# Mutating an antibody Fv against the FKBP-type domain of trigger factor

The target was the FKBP-type PPIase domain of trigger factor, a ribosome-associated chaperone, from Chlorobaculum parvum. The site spanned several strands, short helical segments and neighboring loops, with a mix of aromatic, aliphatic and polar side chains.

Target sequence: GDTLIGDVTKLDADGNAVENGKNENHHFNLEYLPADNPFRMALEGRKAGDSVEVNVEPKEEGGEAIRYRVDVKEVKRLELP

Starting Fv: VH: QITLKESGPTLVKPTQTLTLTCTFSGFSLSSDDSGISWIRQPPGKALEWLASINYRDKKYYNPSLKSRLTVTKDTSKNQVVLTMTNMDPVDTATYYCARIYRGVLEYWGQGTLVTVSS VL: DIQMTQSPSSLSTSVGDRVTITCRASQDISDDLAWYQQKPGKAPKLLIYDVLISMSGVASRFSGSGSGTDFTFTISSLQPEDVATYFCQQDYSRPWTFGQGTKLEIK

Predicted structure:
């Protein structure tokens, strides 16, 4: 499975980075996430240099989504023996 | 809608065996790397993971308690059963079952307080 | 076993204040850390997993950051309903272990 490494930034309603909302070099093991996980869905197939917005949908209709930007730095593929 | 509920005795005497049942709905242990975990919390103390069982019947136990724990499942009844032998007053705690997916405890039952006293 | 140490043990502050809780792992756990909220008499509620990823329905004021051994949970502006005990949990290796908790109160 692929490991994606990127900088993750939590965004406010205006699209600006929230204070202390950035994590550099975050590791995503995409195949270990549920198939309907918003990060898995948005990041599968991406490559280094991509910038992707990921939205975590609200629990109730009319609620606000939680927004992230992922700046992809590296995608590592596991080699099978 | 996913729900889980713990059932079993609320009072147990020292040395007795505790048997708790987790009954769940809204999912089945059928295909994903998902499972049911048992966690306990003594009054005012940290949570302690006890055991897990996944859809392939793979079982995992906290090494510190492994000799006392057994976890089994009955997928036709949507139930998971925890057995803990040789109960002691220090085992007094609220016991929870939770749906676990790759280490993350997504959905929890309400918990059941088990008091161990003579 | 991986030991998870939270700081502070308790915190009393005012509505609208920023709250910061730290969690330290006894070894590198990569990004395999979750945060839970537990109100009195209730089961824990998962708020954040993989350090910073919020569960659906979790308020935007809750956030997490960190990697490796040092992790931070932040409430940007404390609300009355946030009074609870907060726990970190590593899911890097079994046995999965939890911090001792931070009890948050309003002055």
């Amino acid at each position: 499975g692929d490991t994606l490494i990127g900088d993750v930034t939590k965004l406010d309603a205006d699209g600006n980075a929230v204070e202390n909302g950035k994590n550099e070099n975050h590791h995503f093991n995409l195949e270990y996430l549920p198939a309907d996980n918003p990060f898995r869905m948005a990041l599968e197939g991406r490559k280094a240099g991509d910038s992707v917005e990921v939205n975590v949908e609200p629990k109730e209709e009319g609620g606000e989504a939680i927004r992230y930007r992922v700046d992809v730095k590296e995608v590592k593929r596991l080699e099978l023996p | 809608q996913i729900t889980l509920k713990e059932s079993g005795p609320t009072l147990v005497k020292p040395t007795q065996t505790l048997t708790l049942t987790c009954t769940f709905s809204g999912f089945s242990l059928s295909s994903d790397d998902s499972g049911i975990s048992w966690i306990r919390q003594p009054p005012g103390k940290a949570l302690e993971w006890l055991a897990s069982i996944n859809y392939r019947d793979k079982k995992y136990y906290n090494p510190s308690l492994k000799s006392r724990l057994t976890v089994t499942k009955d997928t036709s009844k949507n139930q998971v059963v925890l057995t803990m032998t040789n109960m002691d007053p220090v085992d007094t705690a609220t016991y929870y079952c939770a749906r676990i997916y790759r280490g993350v405890l997504e959905y929890w039952g309400q918990g059941t307080l088990v008091t161990v006293s003579s | 076993d991986i030991q998870m140490t939270q700081s502070p043990s308790s915190l009393s502050t005012s509505v609208g204040d920023r709250v910061t809780i730290t969690c330290r792992a006894s070894q590198d756990i990569s990004d395999d850390l979750a945060w839970y909220q537990q109100k009195p008499g209730k089961a824990p509620k998962l708020l954040i997993y993989d350090v910073l990823i919020s569960m659906s329905g979790v308020a935007s004021r809750f956030s997490g950051s960190g990697s490796g051994t040092d992790f931070t949970f932040t409430i940007s502006s404390l609300q009355p309903e946030d009074v609870a005990t907060y726990f970190c949990q590593q899911d890097y290796s079994r046995p999965w272990t939890f911090g001792q908790g931070t009890k948050l109160e309003i002055k």

All structures and outcomes here were computed, by predicting each complex and scoring its interface, and none was measured. Residues are numbered sequentially along each chain, not by an antibody scheme. The starting Fv, which could not be placed reliably on the target, was the first baseline, meaning the best design so far.

## Heavy-chain loops and light-chain position 31

The first variant changed heavy-chain Asp33 to Gly, heavy-chain Arg102 to Phe and light-chain Arg94 to Tyr. Predicted binding improved, and this became the baseline. Phe102, in CDR-H3, rested against target Tyr32, Leu33 and Pro34, while the other new residues made no consistent contact. A ring plausibly suited that hydrophobic patch better than a charge, although no mutation was isolated.

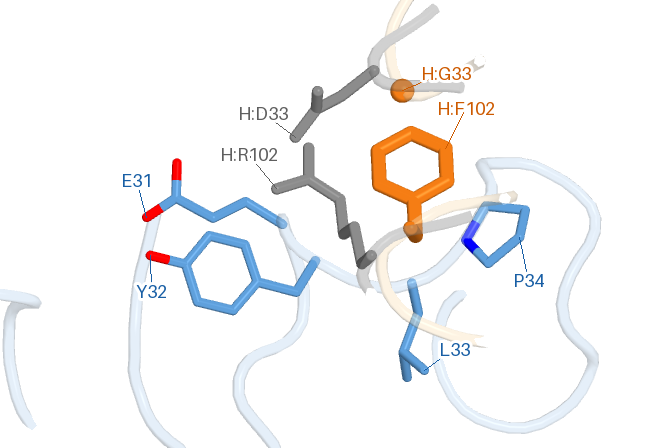
Heavy-chain Arg102 to Phe and Asp33 to Gly, with old side chains gray, new ones orange and target Glu31 through Pro34 blue. The close-ups each come from a single predicted structure, whose polar contacts are dashed; the discussion ignores those that don't recur across predictions.

Next, heavy-chain Gly33 to Asp and Phe102 to Tyr came with light-chain Asp31 to Asn. Asp31, in CDR-L1, had packed against target His26 and hydrogen-bonded to it and to the His27 backbone. This variant was inferior by the score. Its pose was uncertain, so contacts could not explain why.

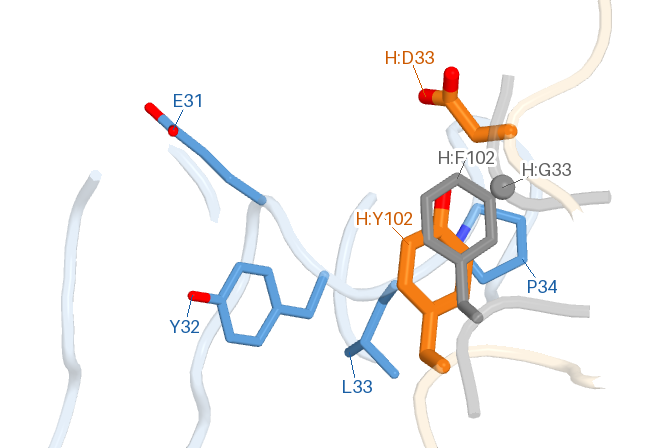
Heavy-chain Phe102 to Tyr and Gly33 to Asp, with target Tyr32, Leu33 and Pro34.

Light-chain Asp31 to Leu changed that same partner of target His26 on its own. Predicted binding was reduced, and no reliable pose emerged. Leucine's side chain cannot form hydrogen bonds, which probably mattered along this strand.

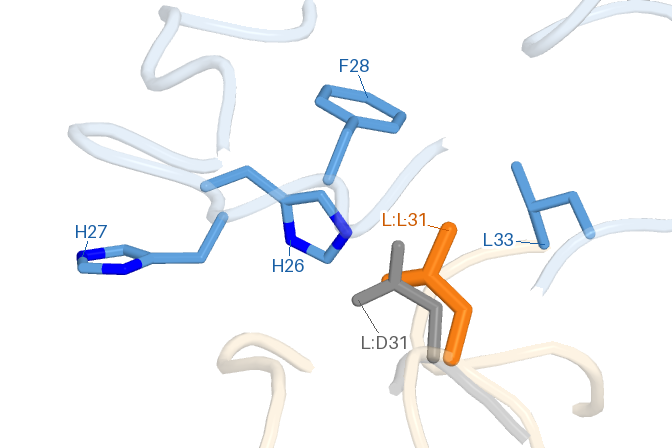
Light-chain Asp31 to Leu, with target His26, His27 and Phe28.

Heavy-chain Ser28 to Arg and Phe102 to Tyr were then combined with light-chain Tyr94 to Lys. Of the old residues, only Phe102 had steadily touched the target. The result was inferior to the baseline by the score and could not be placed with confidence, leaving the cause open.

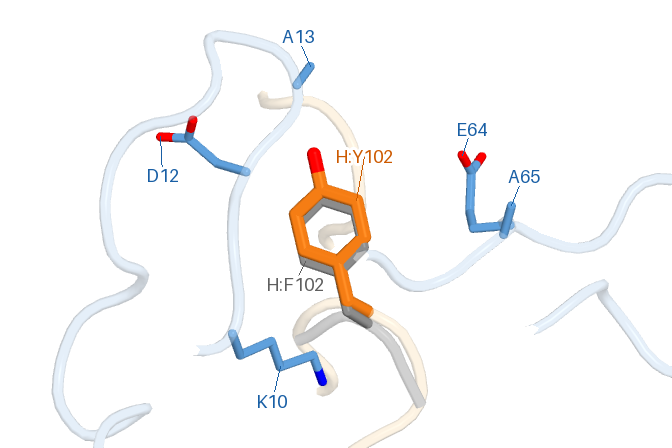
Heavy-chain Phe102 to Tyr, overlaid in the variant's pose, with target Lys10, Asp12 and Glu64.

## The light chain along the target's strands

In CDR-L2, one variant took light-chain Leu52 to His, Ile53 to Leu and Ser54 to Val. Leu52 had lain against target Val8, Asn23 and His26, and Ile53 against Phe39, while Leu52 and Ser54 both hydrogen-bonded to target Tyr68. Predicted binding was reduced, with no dependable pose. Altered packing or loss of the serine hydroxyl could have been responsible.

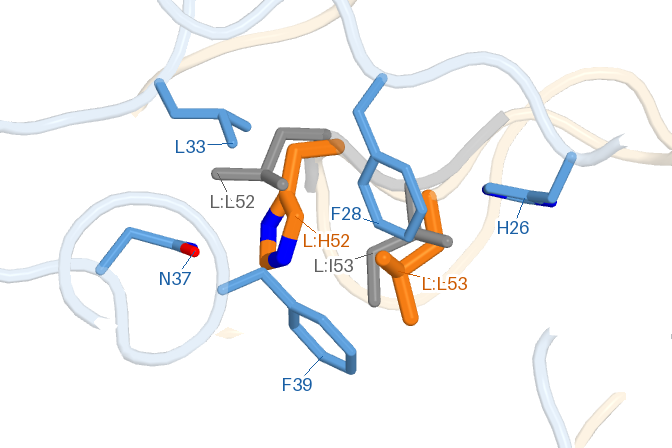
Light-chain Leu52 to His and Ile53 to Leu, with target His26, Phe28 and Phe39.

Heavy-chain Tyr101 to Leu accompanied light-chain Asp31 to His and Leu52 to Ser. Tyr101 had touched target Pro34, and both light-chain residues had met target His26. By the score, this combination was inferior. Its placement was unresolved, perhaps because several contact points were disturbed at once.

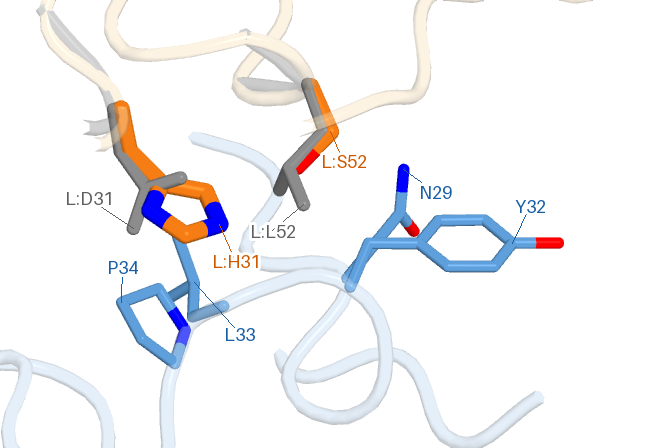
Light-chain Leu52 to Ser and Asp31 to His, overlaid in the variant's pose, with target Asn29, Tyr32 and Leu33.

Light-chain Asp31 to Asn was then tried alone, opposite target His26 and His27. Predicted binding was essentially unchanged, so the baseline kept Asp. Asn preserved the hydrogen bonds and added packing against His27, suggesting that polar bonding mattered more here than negative charge. Elsewhere, light-chain Ser54 gained a hydrogen bond to target Lys10, and the light-chain Asp50 backbone lost its bond to His26.

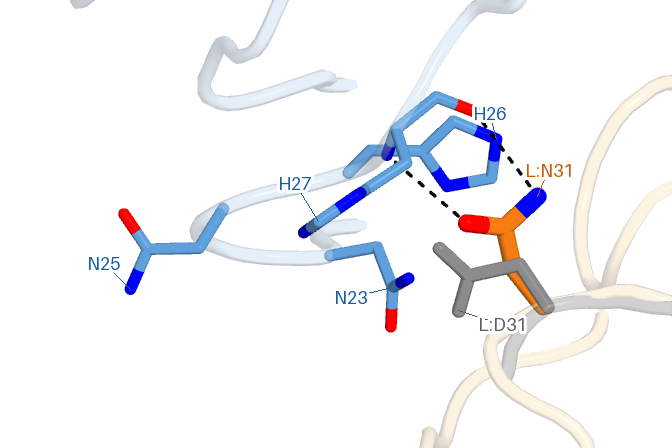
Light-chain Asp31 to Asn, with target Asn23, Asn25, His26 and His27.

Light-chain Tyr49 to Ile, Val51 to Ser and Ser56 to Tyr followed. Framework Tyr49 had hydrogen-bonded to target Asn37, Val51 had grazed target Asn23 and His26, and Ser56 had bonded to the target's Glu57 backbone while touching Lys59. The variant proved inferior by the score and lacked a trustworthy pose. Losing the hydrogen bonds flanking CDR-L2 was one possible reason.

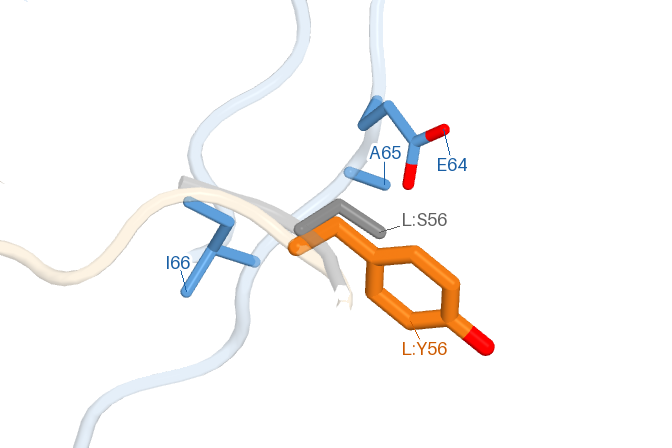
Light-chain Ser56 to Tyr, overlaid in the variant's pose, with target Glu64, Ala65 and Ile66.

## CDR-H3 and the patch around target Tyr32

Heavy-chain Phe102 to Lys replaced the ring on the Tyr32 patch, alongside light-chain Met55 to Lys and Tyr94 to Leu. Met55 had only brushed target Val56 and Ile66, and Tyr94 had no lasting contact. Predicted binding stayed about level, and the baseline was retained. The Fv sat differently, however: Lys102 lay against target Lys59, and Lys55 formed a salt bridge with target Glu60. The tie therefore did not show that lysine suited the original patch.

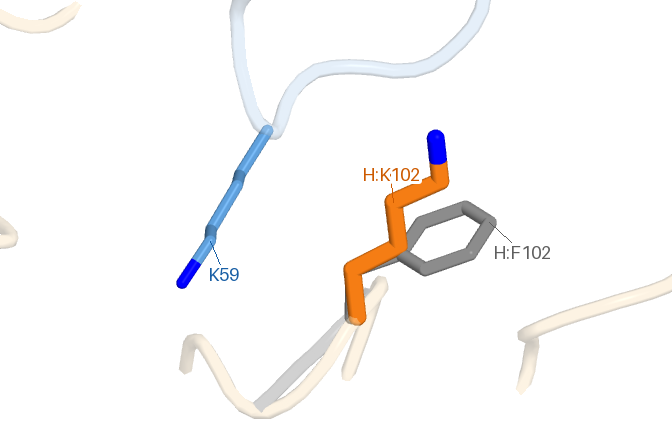
Heavy-chain Phe102 to Lys, overlaid in the variant's pose, with target Lys59.

Heavy-chain Phe102 to Lys appeared again with light-chain Asp31 to Asn and Ile53 to Val, changing partners of target Tyr32, His26 and Phe39, respectively. Predicted binding was reduced, and the pose was uncertain. Since Asn31 alone had been neutral, the missing ring or the shorter side chain at 53 seemed likelier causes.

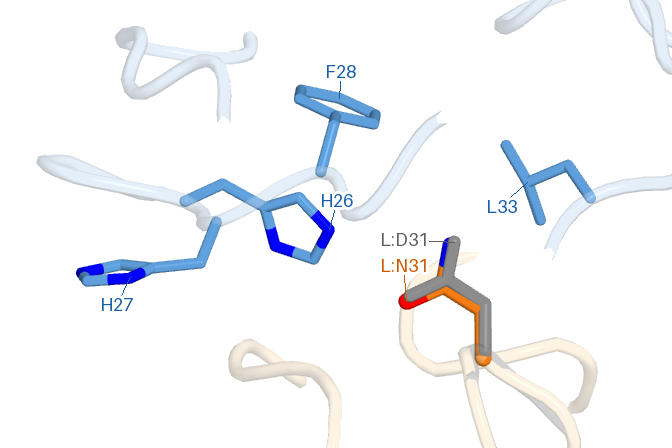
Light-chain Asp31 to Asn, with target His26, His27 and Phe28.

Another variant joined heavy-chain Phe102 to Tyr and Val104 to Leu with light-chain Asp31 to Asn. Unlike Phe102 and Asp31, Val104 had no regular partner on the target. Predicted binding improved greatly, and all three mutations entered the baseline.

Tyr102 covered the same patch as Phe, and Leu104 made no steady contact. Asn31 kept its packing on target His26 and its bond to the His27 backbone, but not the bond to His26. That histidine also lost contact with light-chain Leu52 and its bond to the Asp50 backbone. These contacts did not explain the gain. Leu104 may have helped shape CDR-H3, but it was never tested alone.

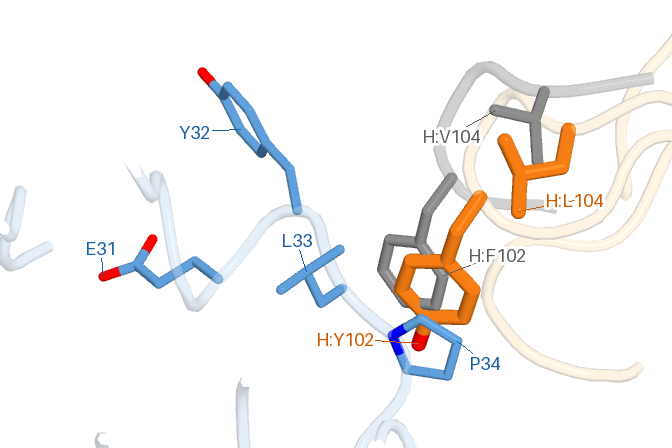
Heavy-chain Phe102 to Tyr and Val104 to Leu, with target Tyr32, Leu33 and Pro34.

Heavy-chain Leu105 to Phe altered another CDR-H3 residue with no consistent target contact. It was superior by the score and was carried forward. Phe105 did not engage the target either, but heavy-chain Tyr101 picked up target Leu33 as Tyr102 let go of Leu33 and Pro34. The light-chain Ser60 backbone also lost a hydrogen bond to target Lys10. The larger residue probably acted indirectly, adjusting how the loop presented its tyrosines.

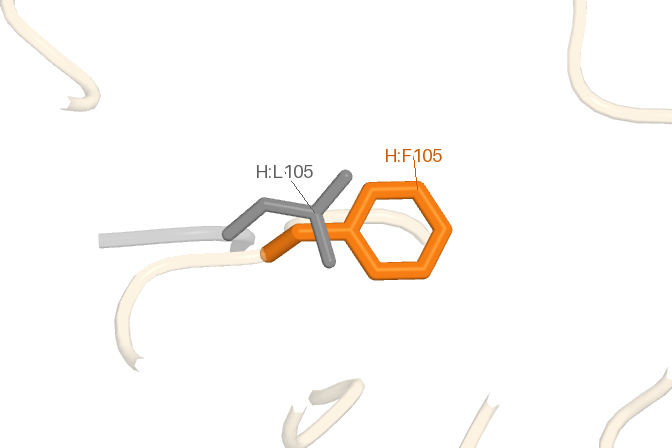
Heavy-chain Leu105 to Phe, with no target residue near enough to draw.

## CDR-H1 and CDR-L3

Heavy-chain Gly33 to Asp and Ser34 to Glu, with light-chain Tyr94 to Lys, put charges at positions that had no steady target contact. Predicted binding was sharply reduced, and the Fv had no reliable placement. An effect on loop conformation was plausible, though the contacts offered no explanation.

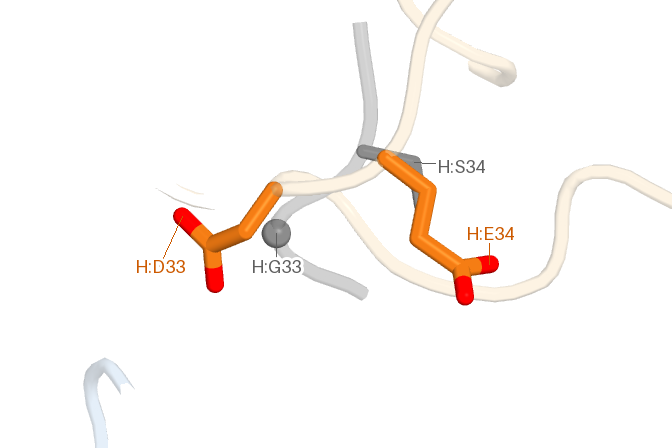
Heavy-chain Gly33 to Asp and Ser34 to Glu, with no target residue within drawing range.

## The contact faces of CDR-H3 and CDR-L2

Heavy-chain Tyr102 to Lys changed only the residue lying against target Tyr32. This variant was far inferior by the score, with no convincing pose. A flexible, charged side chain apparently could not replace aromatic packing in this arrangement; lysine had held level earlier only with other mutations and a different pose.

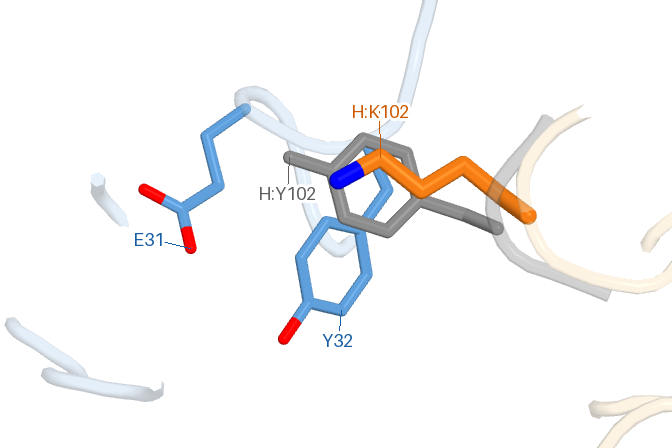
Heavy-chain Tyr102 to Lys, with target Glu31 and Tyr32.

Light-chain Val51 to Asn, Ile53 to Phe and Ser54 to Trp came next. Val51 had skimmed target Asn23, Ile53 had nestled against target Phe28 and Phe39, and Ser54 had touched target Ile66 while its backbone bonded to Tyr68. Predicted binding was greatly reduced, and the pose became uncertain. The bulky rings may have overcrowded a closely fitted loop.

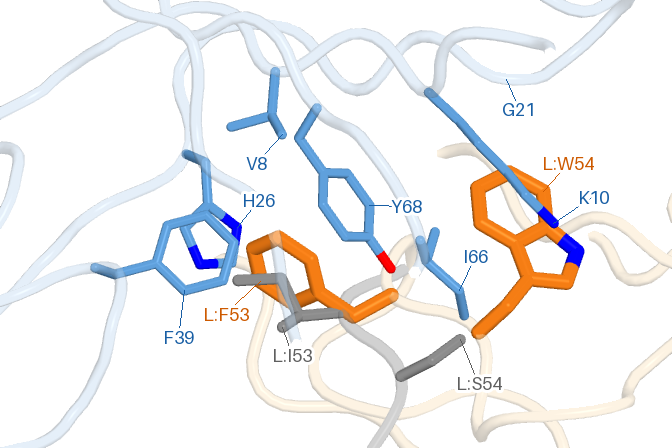
Light-chain Ile53 to Phe and Ser54 to Trp, with target Phe39, Ile66 and Tyr68.

Heavy-chain Tyr101 to Val replaced a residue that had spanned target Tyr32, Leu33 and Pro34 and hydrogen-bonded to the Leu33 backbone. It was inferior by the score. Valine reached only Pro34, probably being too short to cover the patch. Heavy-chain Tyr102 regained Leu33, and target Lys59 gained a salt bridge from heavy-chain Glu106 and a hydrogen bond from Tyr107, but these evidently did not compensate.

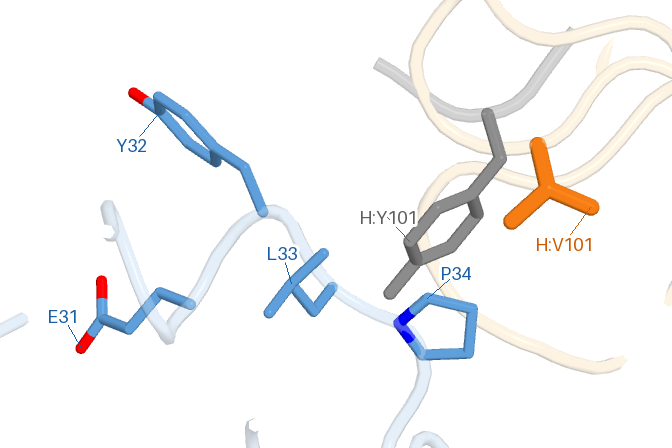
Heavy-chain Tyr101 to Val, with target Tyr32, Leu33 and Pro34.

## The whole interface

The best design was the baseline established by heavy-chain Leu105 to Phe. It also carried heavy-chain Gly33, Tyr102 and Leu104, and light-chain Asn31 and Tyr94. It was far superior to the start by the score, with a moderately confident predicted interface.

Final Fv: VH: QITLKESGPTLVKPTQTLTLTCTFSGFSLSSDGSGISWIRQPPGKALEWLASINYRDKKYYNPSLKSRLTVTKDTSKNQVVLTMTNMDPVDTATYYCARIYYGLFEYWGQGTLVTVSS VL: DIQMTQSPSSLSTSVGDRVTITCRASQDISNDLAWYQQKPGKAPKLLIYDVLISMSGVASRFSGSGSGTDFTFTISSLQPEDVATYFCQQDYSYPWTFGQGTKLEIK

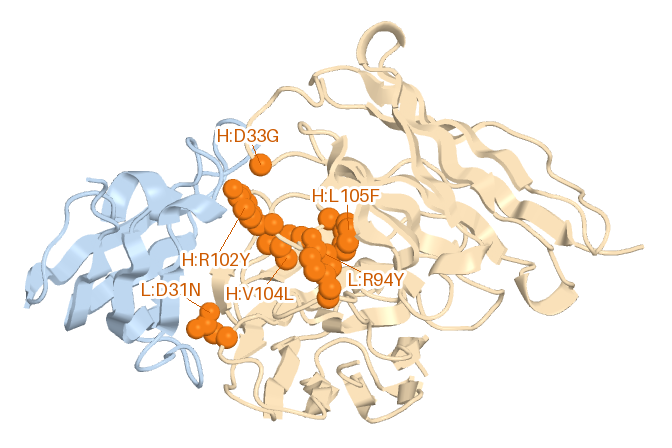
The final complex, with the target pale blue, the binder pale orange and side chains that differ from the start as orange spheres.

On the heavy chain, the predictions favored aromatic residues at 101 and 102 against the target's Tyr32 to Pro34 patch, supported indirectly by Phe105 and possibly Leu104. At light-chain 31, they favored a compact hydrogen-bonding residue, Asn or Asp, facing target His26 and His27.

They also favored the original CDR-L2 region, although its residues were only mutated in groups. Aliphatic light-chain Leu52 met target Val8 and Asn23, and Ile53 met target Phe28 and Phe39. Around them, light-chain Tyr49, Asp50 and Ser56 supplied hydrogen bonds, while the light-chain backbone bonded to target Tyr68 and Lys10.

In this pose, the predictions argued against valine at heavy-chain 101, lysine at heavy-chain 102 and leucine at light-chain 31. More tentatively, they disfavored bulky rings in CDR-L2, acidic residues at heavy-chain 33 and 34, and positive charge at light-chain 94.